# A helical minibinder against prefoldin subunit 3

Our starting design was a minibinder of 91 residues, with three helices, set against prefoldin subunit 3 from Scenedesmaceae.

Target sequence: MAGTGLPSLKAAEFIEDVEQYMRGKVLEDEIVQLQERLRSFRQREQQLLLRRARLLQREPEIRTALEAVRALLAKKGSGEQLQVDFELTEAIYAKAALQDVDSVNLWLGANVMVEYPLEEAEQLLQQQLDVCTGSLEAISKDMEATKDSVTITEVSIARVFNWDVEQRRKAKLSGAAAGSKVAVVH

Starting binder: GLSFPEMLLLLAIMYIIVRFEIDVYEDDFEDSELGERAKELKKKIQELIKEVIEAIKNGDDDEDEEELEKKLEELRKEVREIHKAAQKESQ

Folding the sequences together gives this model.
Amino acid sequence: MAGTGLPSLKAAEFIEDVEQYMRGKVLEDEIVQLQERLRSFRQREQQLLLRRARLLQREPEIRTALEAVRALLAKKGSGEQLQVDFELTEAIYAKAALQDVDSVNLWLGANVMVEYPLEEAEQLLQQQLDVCTGSLEAISKDMEATKDSVTITEVSIARVFNWDVEQRRKAKLSGAAAGSKVAVVH
Amino acid sequence: GLSFPEMLLLLAIMYIIVRFEIDVYEDDFEDSELGERAKELKKKIQELIKEVIEAIKNGDDDEDEEELEKKLEELRKEVREIHKAAQKESQ
Repeated sequence: MAGTGLPSLKAAEFIEDVEQYMRGKVLEDEIVQLQERLRSFRQREQQLLLRRARLLQREPEIRTALEAVRALLAKKGSGEQLQVDFELTEAIYAKAALQDVDSVNLWLGANVMVEYPLEEAEQLLQQQLDVCTGSLEAISKDMEATKDSVTITEVSIARVFNWDVEQRRKAKLSGAAAGSKVAVVH
Repeated sequence: GLSFPEMLLLLAIMYIIVRFEIDVYEDDFEDSELGERAKELKKKIQELIKEVIEAIKNGDDDEDEEELEKKLEELRKEVREIHKAAQKESQ
């Protein structure tokens, strides 16, 4: 589960020479293809935003739980009582109707903590934090590339459209106007 | 044994672990047996949290405490199994 969890989408390439690119191609077909690619890039951007938002909500919860476990481990076997203020949040009790209990103050004795393998909980939470931060990094890279592809594709559509307008103008001046309908690009 | 406040803390940690597994693997989990097991486990953890909170509010009983601790241990084993299975699928 490292990475974004989304299927691969090939990045857009900048069109260096529009005239050469359009040789042997029908404008209407090419514009449709570019518009379909643009739609795919914009959809990917929305998917990445949703995944990023979800992970950003989870990261602090994992960190808070990890800090609590590590604090308990530092006091394990010491004989000291540890008060842990465990705030109940919507994220922990996910849609549970426990709003009449906003927080729970926990009084933990060192001897009681011997019975639960806190070391295992620490390992699980650390592994989850690593997956979370790695996924956020991968999403950030994919989002940046996706935004670049949206921009490149938007520019490509505009350049291909302007090239066609210029070709029509040249044909009118030479008296060789040929009627061809082209979809307007926004 | 564990007191009710200690059970609540451990259940909250278990809940965080399972919810993260579901969220990270949600696209891979929708049609899988592992995903259905994880969603059911999350629900069981939430239900036990409610039972422990009610036990705290109503005043605890040593016999109720022992029964709830047994339920907690069963859920803990399921959390470990789900986590291991999820790691194998993710490589």

The binder's first helix made most of the contacts, hydrophobic at one end and salt-bridged at the other, with support from the second and third. All structures and binding effects here were computed, and however plausible, none was measured. Each mutant was compared with the template, meaning the best design up to that point.

## E6Q/Q46A/R80Q

With E6Q/Q46A/R80Q in place, predicted binding was far worse. Binder E6 had rested against target L108 and V112, binder Q46 had grazed target Y93, and binder R80 had paired with target E120. Glutamine could not keep that salt bridge, a possible cost, though the mutant had no reliable pose to inspect.

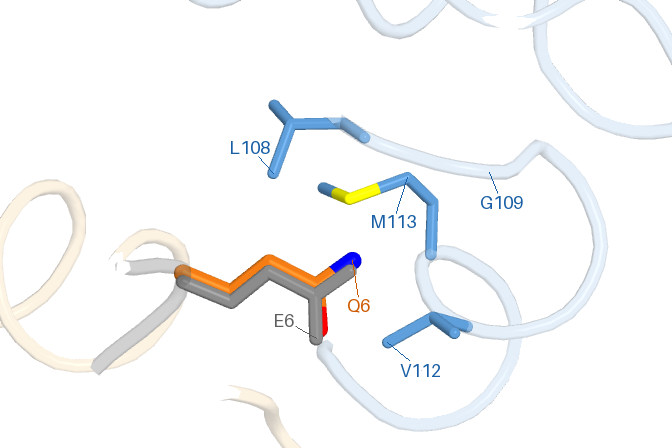
E6Q overlaid on the template's pose near target L108, G109, V112 and M113, with the old side chain gray, the new orange and target residues blue. These views use one predicted model apiece and draw its polar contacts as dashes; the discussion ignores those that don't recur across predictions.

## Y15A/V24A/K50R

Under Y15A/V24A/K50R, modelled binding was much weaker, with no convincing pose. Binder Y15 had lain against target I92 and Y93, a reach alanine lacks. That was my main suspect, since binder V24 had only brushed the target and binder K50 had no consistent partner.

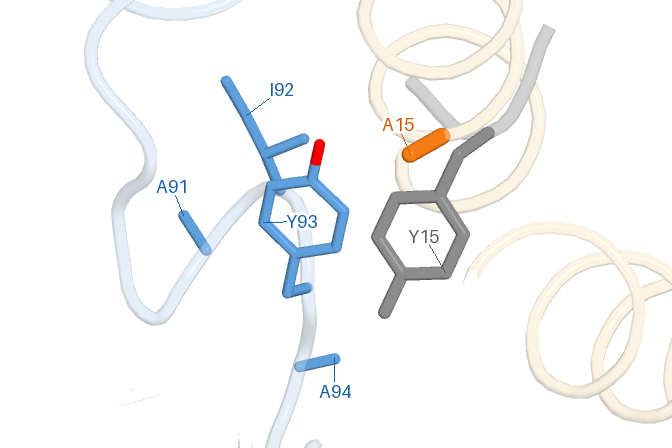
Y15A overlaid on the template's pose near target A91, I92, Y93 and A94.

## L8R/Y15M/R76H

Predicted affinity for L8R/Y15M/R76H went down sharply, and placement became uncertain. Binder L8 had touched target V104, a greasy neighbor for arginine, while binder Y15 lost its ring. Binder R76 had leaned on target Y116 and P117 and paired with E120, which the shorter, mostly neutral histidine might not manage.

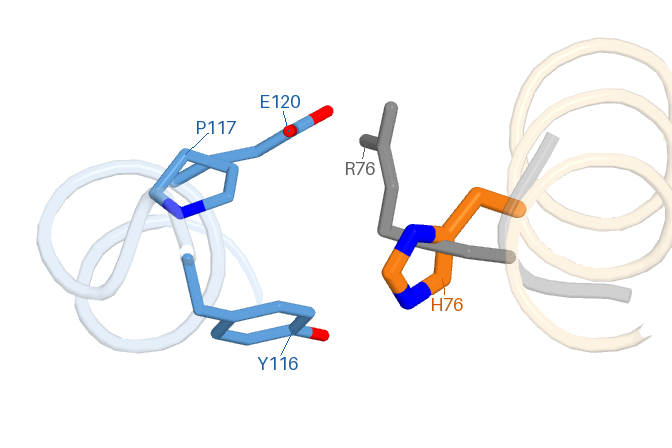
R76H overlaid on the template's pose near target Y116, P117 and E120.

## L2F/I13T

With L2F/I13T introduced, computed affinity fell steeply, leaving no dependable pose. Binder L2, in a loop, had skimmed target V112, and binder I13 had skimmed target V69 and L125. Threonine's hydroxyl may have suited those nonpolar neighbors poorly, but such faint contacts did not explain the drop.

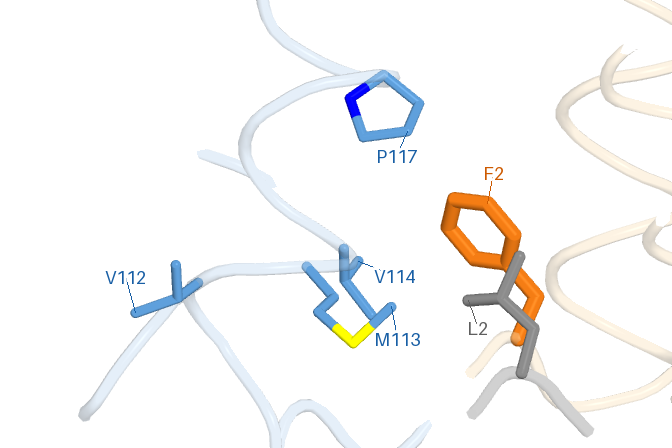
L2F beside target V112, M113, V114 and P117.

## L9F/K57E/R80K

L9F/K57E/R80K left the binder's predicted hold far tighter, and this mutant became the template. Binder L9 had contacted target F86 and L108. Phenylalanine kept both and reached A68, V69, L72, V84, L106 and M113, apparently filling a hydrophobic pocket between the target's helix and strands.

Binder position 57 stayed clear of the target, and binder K80 preserved the salt bridge to target E120. Nearby, binder I13 settled against target A65. The ring was the likeliest source of the gain, though it was not tested alone.

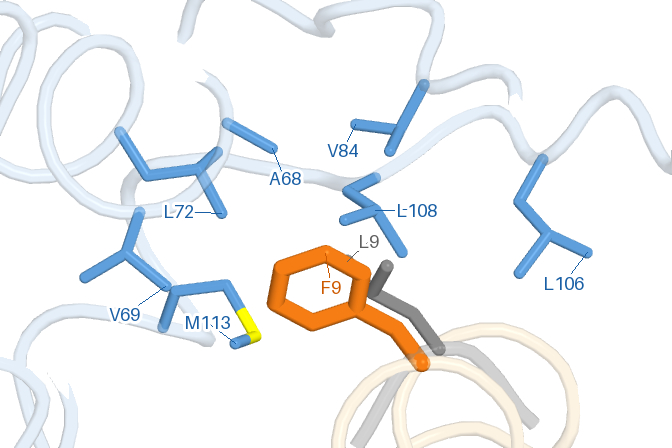
L9F among target A68, V69, L72, V84, L106, L108 and M113.

## R19Y/D23T/Y25S

The R19Y/D23T/Y25S mutant was predicted to bind far worse and found no clear pose. Binder R19 had paired with target E61, binder D23 with target R58, and binder Y25 had touched target M1. Tyrosine relieved the like-charge encounter between binder R19 and target R58, but losing the salt bridges may have outweighed that.

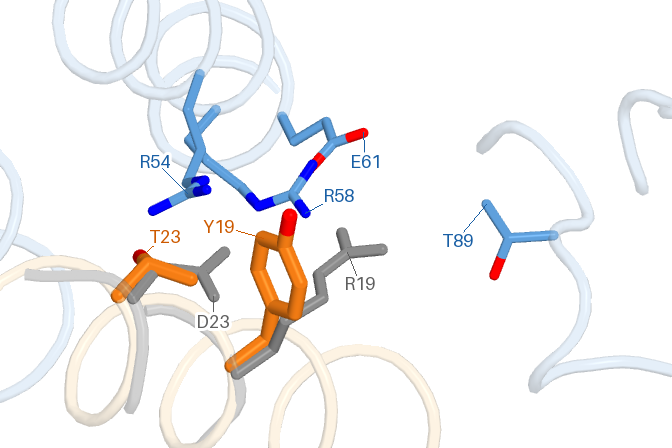
R19Y and D23T overlaid on the template's pose near target R54, R58, E61 and T89.

## R19V/D23E/D27N

With R19V/D23E/D27N in place, expected binding was much poorer and the pose unresolved. Valine gave up binder R19's pairing with target E61, and asparagine gave up binder D27's with target R51. Glutamate kept the charge at binder position 23 but lengthened the side chain. This patch plausibly needed both charge and spacing to match.

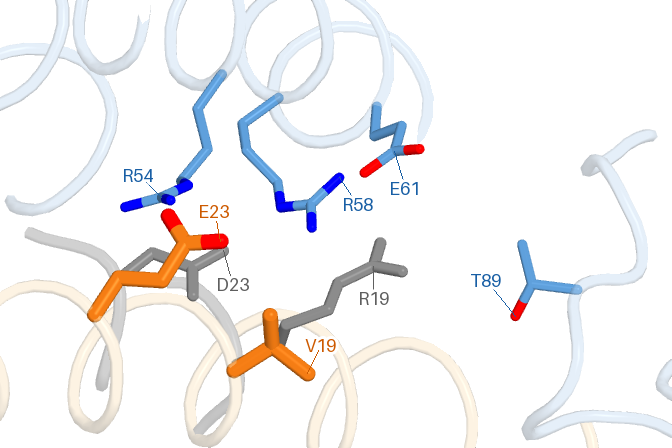
R19V and D23E overlaid on the template's pose near target R54, R58, E61 and T89.

## V24K/E57Q

Under V24K/E57Q, predicted binding was far worse, without a trustworthy pose. Binder V24 had sat loosely by target R51, L55 and V131, while binder E57 had no regular contact. Lysine may have been repelled by the target's arginines, but the light contacts left the cause open.

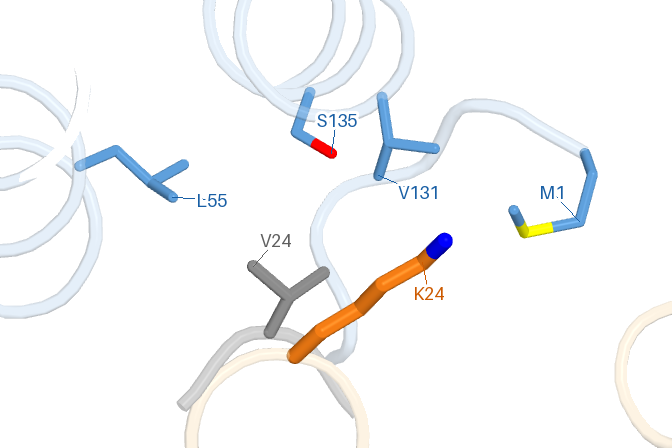
V24K overlaid on the template's pose near target M1, L55, V131 and S135.

## F9Y/F20V/E26Q

Predicted affinity for F9Y/F20V/E26Q dropped heavily, and no pose was convincing. Tyrosine brought a hydroxyl to binder F9's nonpolar site. Valine shrank binder F20, which had nestled among target L55, R58, I62, Q128, V131 and C132. Glutamine removed binder E26's salt bridge to target R54. Any of these could have hurt.

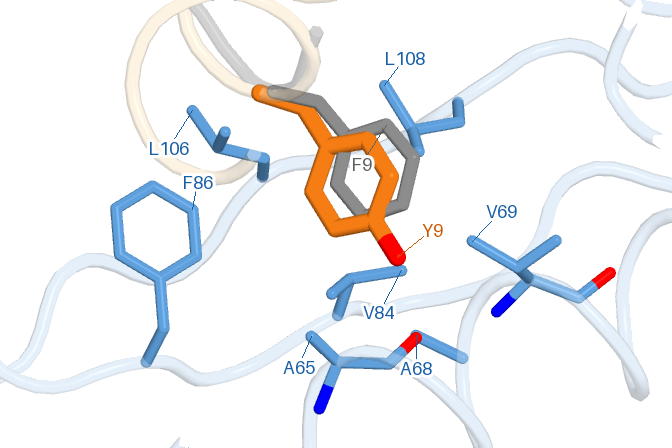
F9Y overlaid on the template's pose near target A65, A68, V69, V84, F86, L106 and L108.

## F9V/S90I

With F9V/S90I introduced, modelled affinity fell, though a pose survived. Binder V9 retained target V84, F86 and L108 but lost A68, V69, L72, L106 and M113. Binder position 90 merely lost a glancing contact with target M1. I inferred that valine was too small for the pocket.

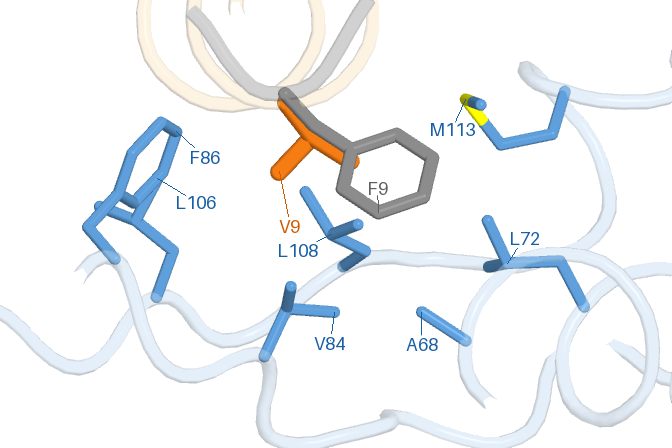
F9V among target A68, L72, V84, F86, L106, L108 and M113.

## F20K/E26F/R76F

F20K/E26F/R76F left the predicted hold far looser and the placement in doubt. Lysine put a positive charge in binder F20's largely nonpolar site, beside target R58. The phenylalanines could not replace the salt bridges from binder E26 to target R54 and binder R76 to target E120, so blame could not be assigned.

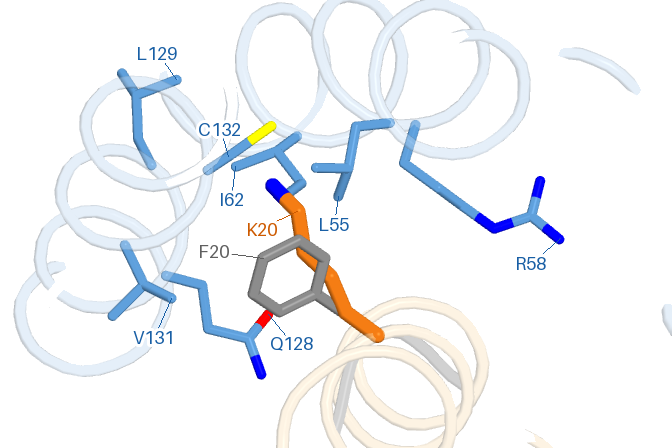
F20K overlaid on the template's pose near target L55, R58, I62, Q128, L129, V131 and C132.

## I13V/V24Q

The I13V/V24Q mutant was predicted to bind better and became the template. Binder I13 had pressed on target A65 and L125, whereas valine only grazed them. Binder Q24 stayed lightly against target L55 and V131.

Elsewhere, binder I16 gained target E61 and I62, and binder D27 took over the salt bridge to target R54 from binder E26. Binder E21 lost its hydrogen bond to target Q128. Perhaps the helix reseated, but the contacts did not clearly explain the gain.

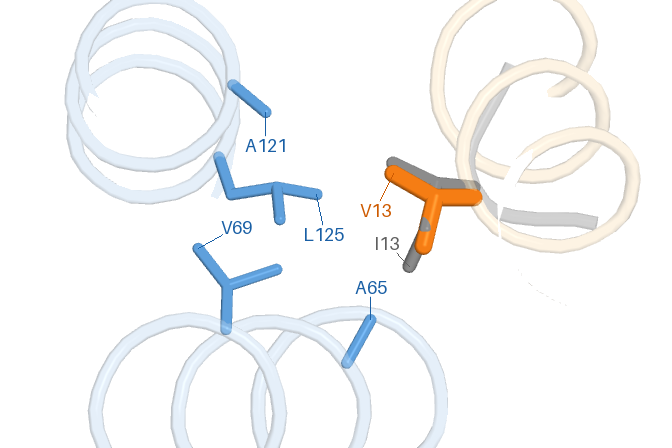
I13V beside target A65, V69, A121 and L125.

## Y15E/I16V/E57K

With Y15E/I16V/E57K in place, predicted binding was much worse and the pose uncertain. Binder Y15 had been hydrogen-bonded to target E90, which glutamate would probably repel. Valine shortened binder I16's reach toward target E61 and I62, while binder E57 had scarcely met target A97.

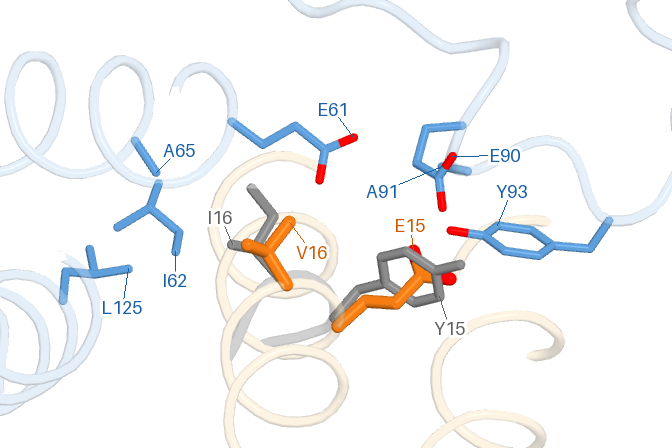
I16V and Y15E overlaid on the template's pose near target E61, I62, A65, E90, A91, Y93 and L125.

## F20Y/D27S

Under F20Y/D27S, computed binding was far weaker, with no settled pose. Binder F20's site, near target I62, V131 and C132, may have had no room for a hydroxyl. Equally, serine sacrificed binder D27's salt bridges to target R51 and R54.

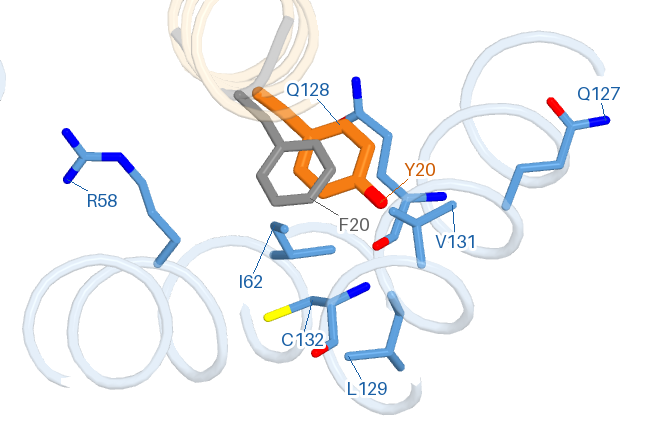
F20Y overlaid on the template's pose near target R58, I62, Q127, Q128, L129, V131 and C132.

## A12K/H83N/Q87V

Predicted affinity for A12K/H83N/Q87V went up, and these mutations were kept. Binder K12 still lay against target F86, as alanine had, and added a hydrogen bond to the backbone of target E87. Binder N83 retained target L124, while binder V87 lost a faint contact with target Q127, and binder Y15 lost its bond to target E90. Lysine's greasy stem and polar tip offered a plausible, though unisolated, explanation.

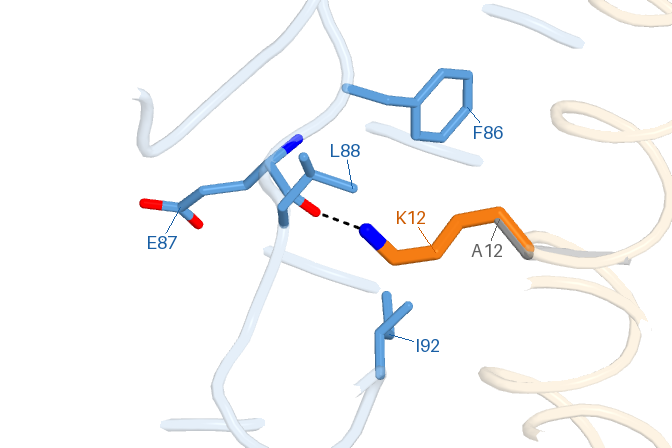
A12K beside target F86, E87, L88 and I92.

## What the target wanted

The best design carried L9F/A12K/I13V/V24Q/K57E/R80K/H83N/Q87V. It had a confidently modelled interface and was predicted to bind far better than the start.

Final binder: GLSFPEMLFLLKVMYIIVRFEIDQYEDDFEDSELGERAKELKKKIQELIKEVIEAIENGDDDEDEEELEKKLEELRKEVKEINKAAVKESQ

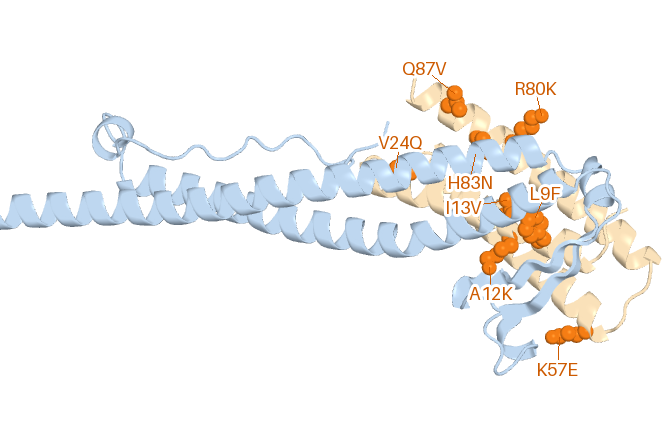
The final complex, with the target pale blue, the binder pale orange and side chains changed from the start as orange spheres.

Because mutations came in groups, each lesson remained an inference. The predictions favored phenylalanine at binder positions 9 and 20, the former in the pocket around target V69, F86 and L108, the latter against target I62, V131 and C132. Between them, they favored nonpolar side chains at binder 13, 16 and 17, lysine at 12 and tyrosine at 15.

They also favored binder R19 opposite target E61, aspartates at binder 23 and 27 facing target R51, R54 and R58, and binder R76 against target Y116 and P117. They argued against shrinking either phenylalanine or adding a hydroxyl to it, placing lysine at binder 20 or 24, and neutralizing the charges that met the target's arginine-rich helix.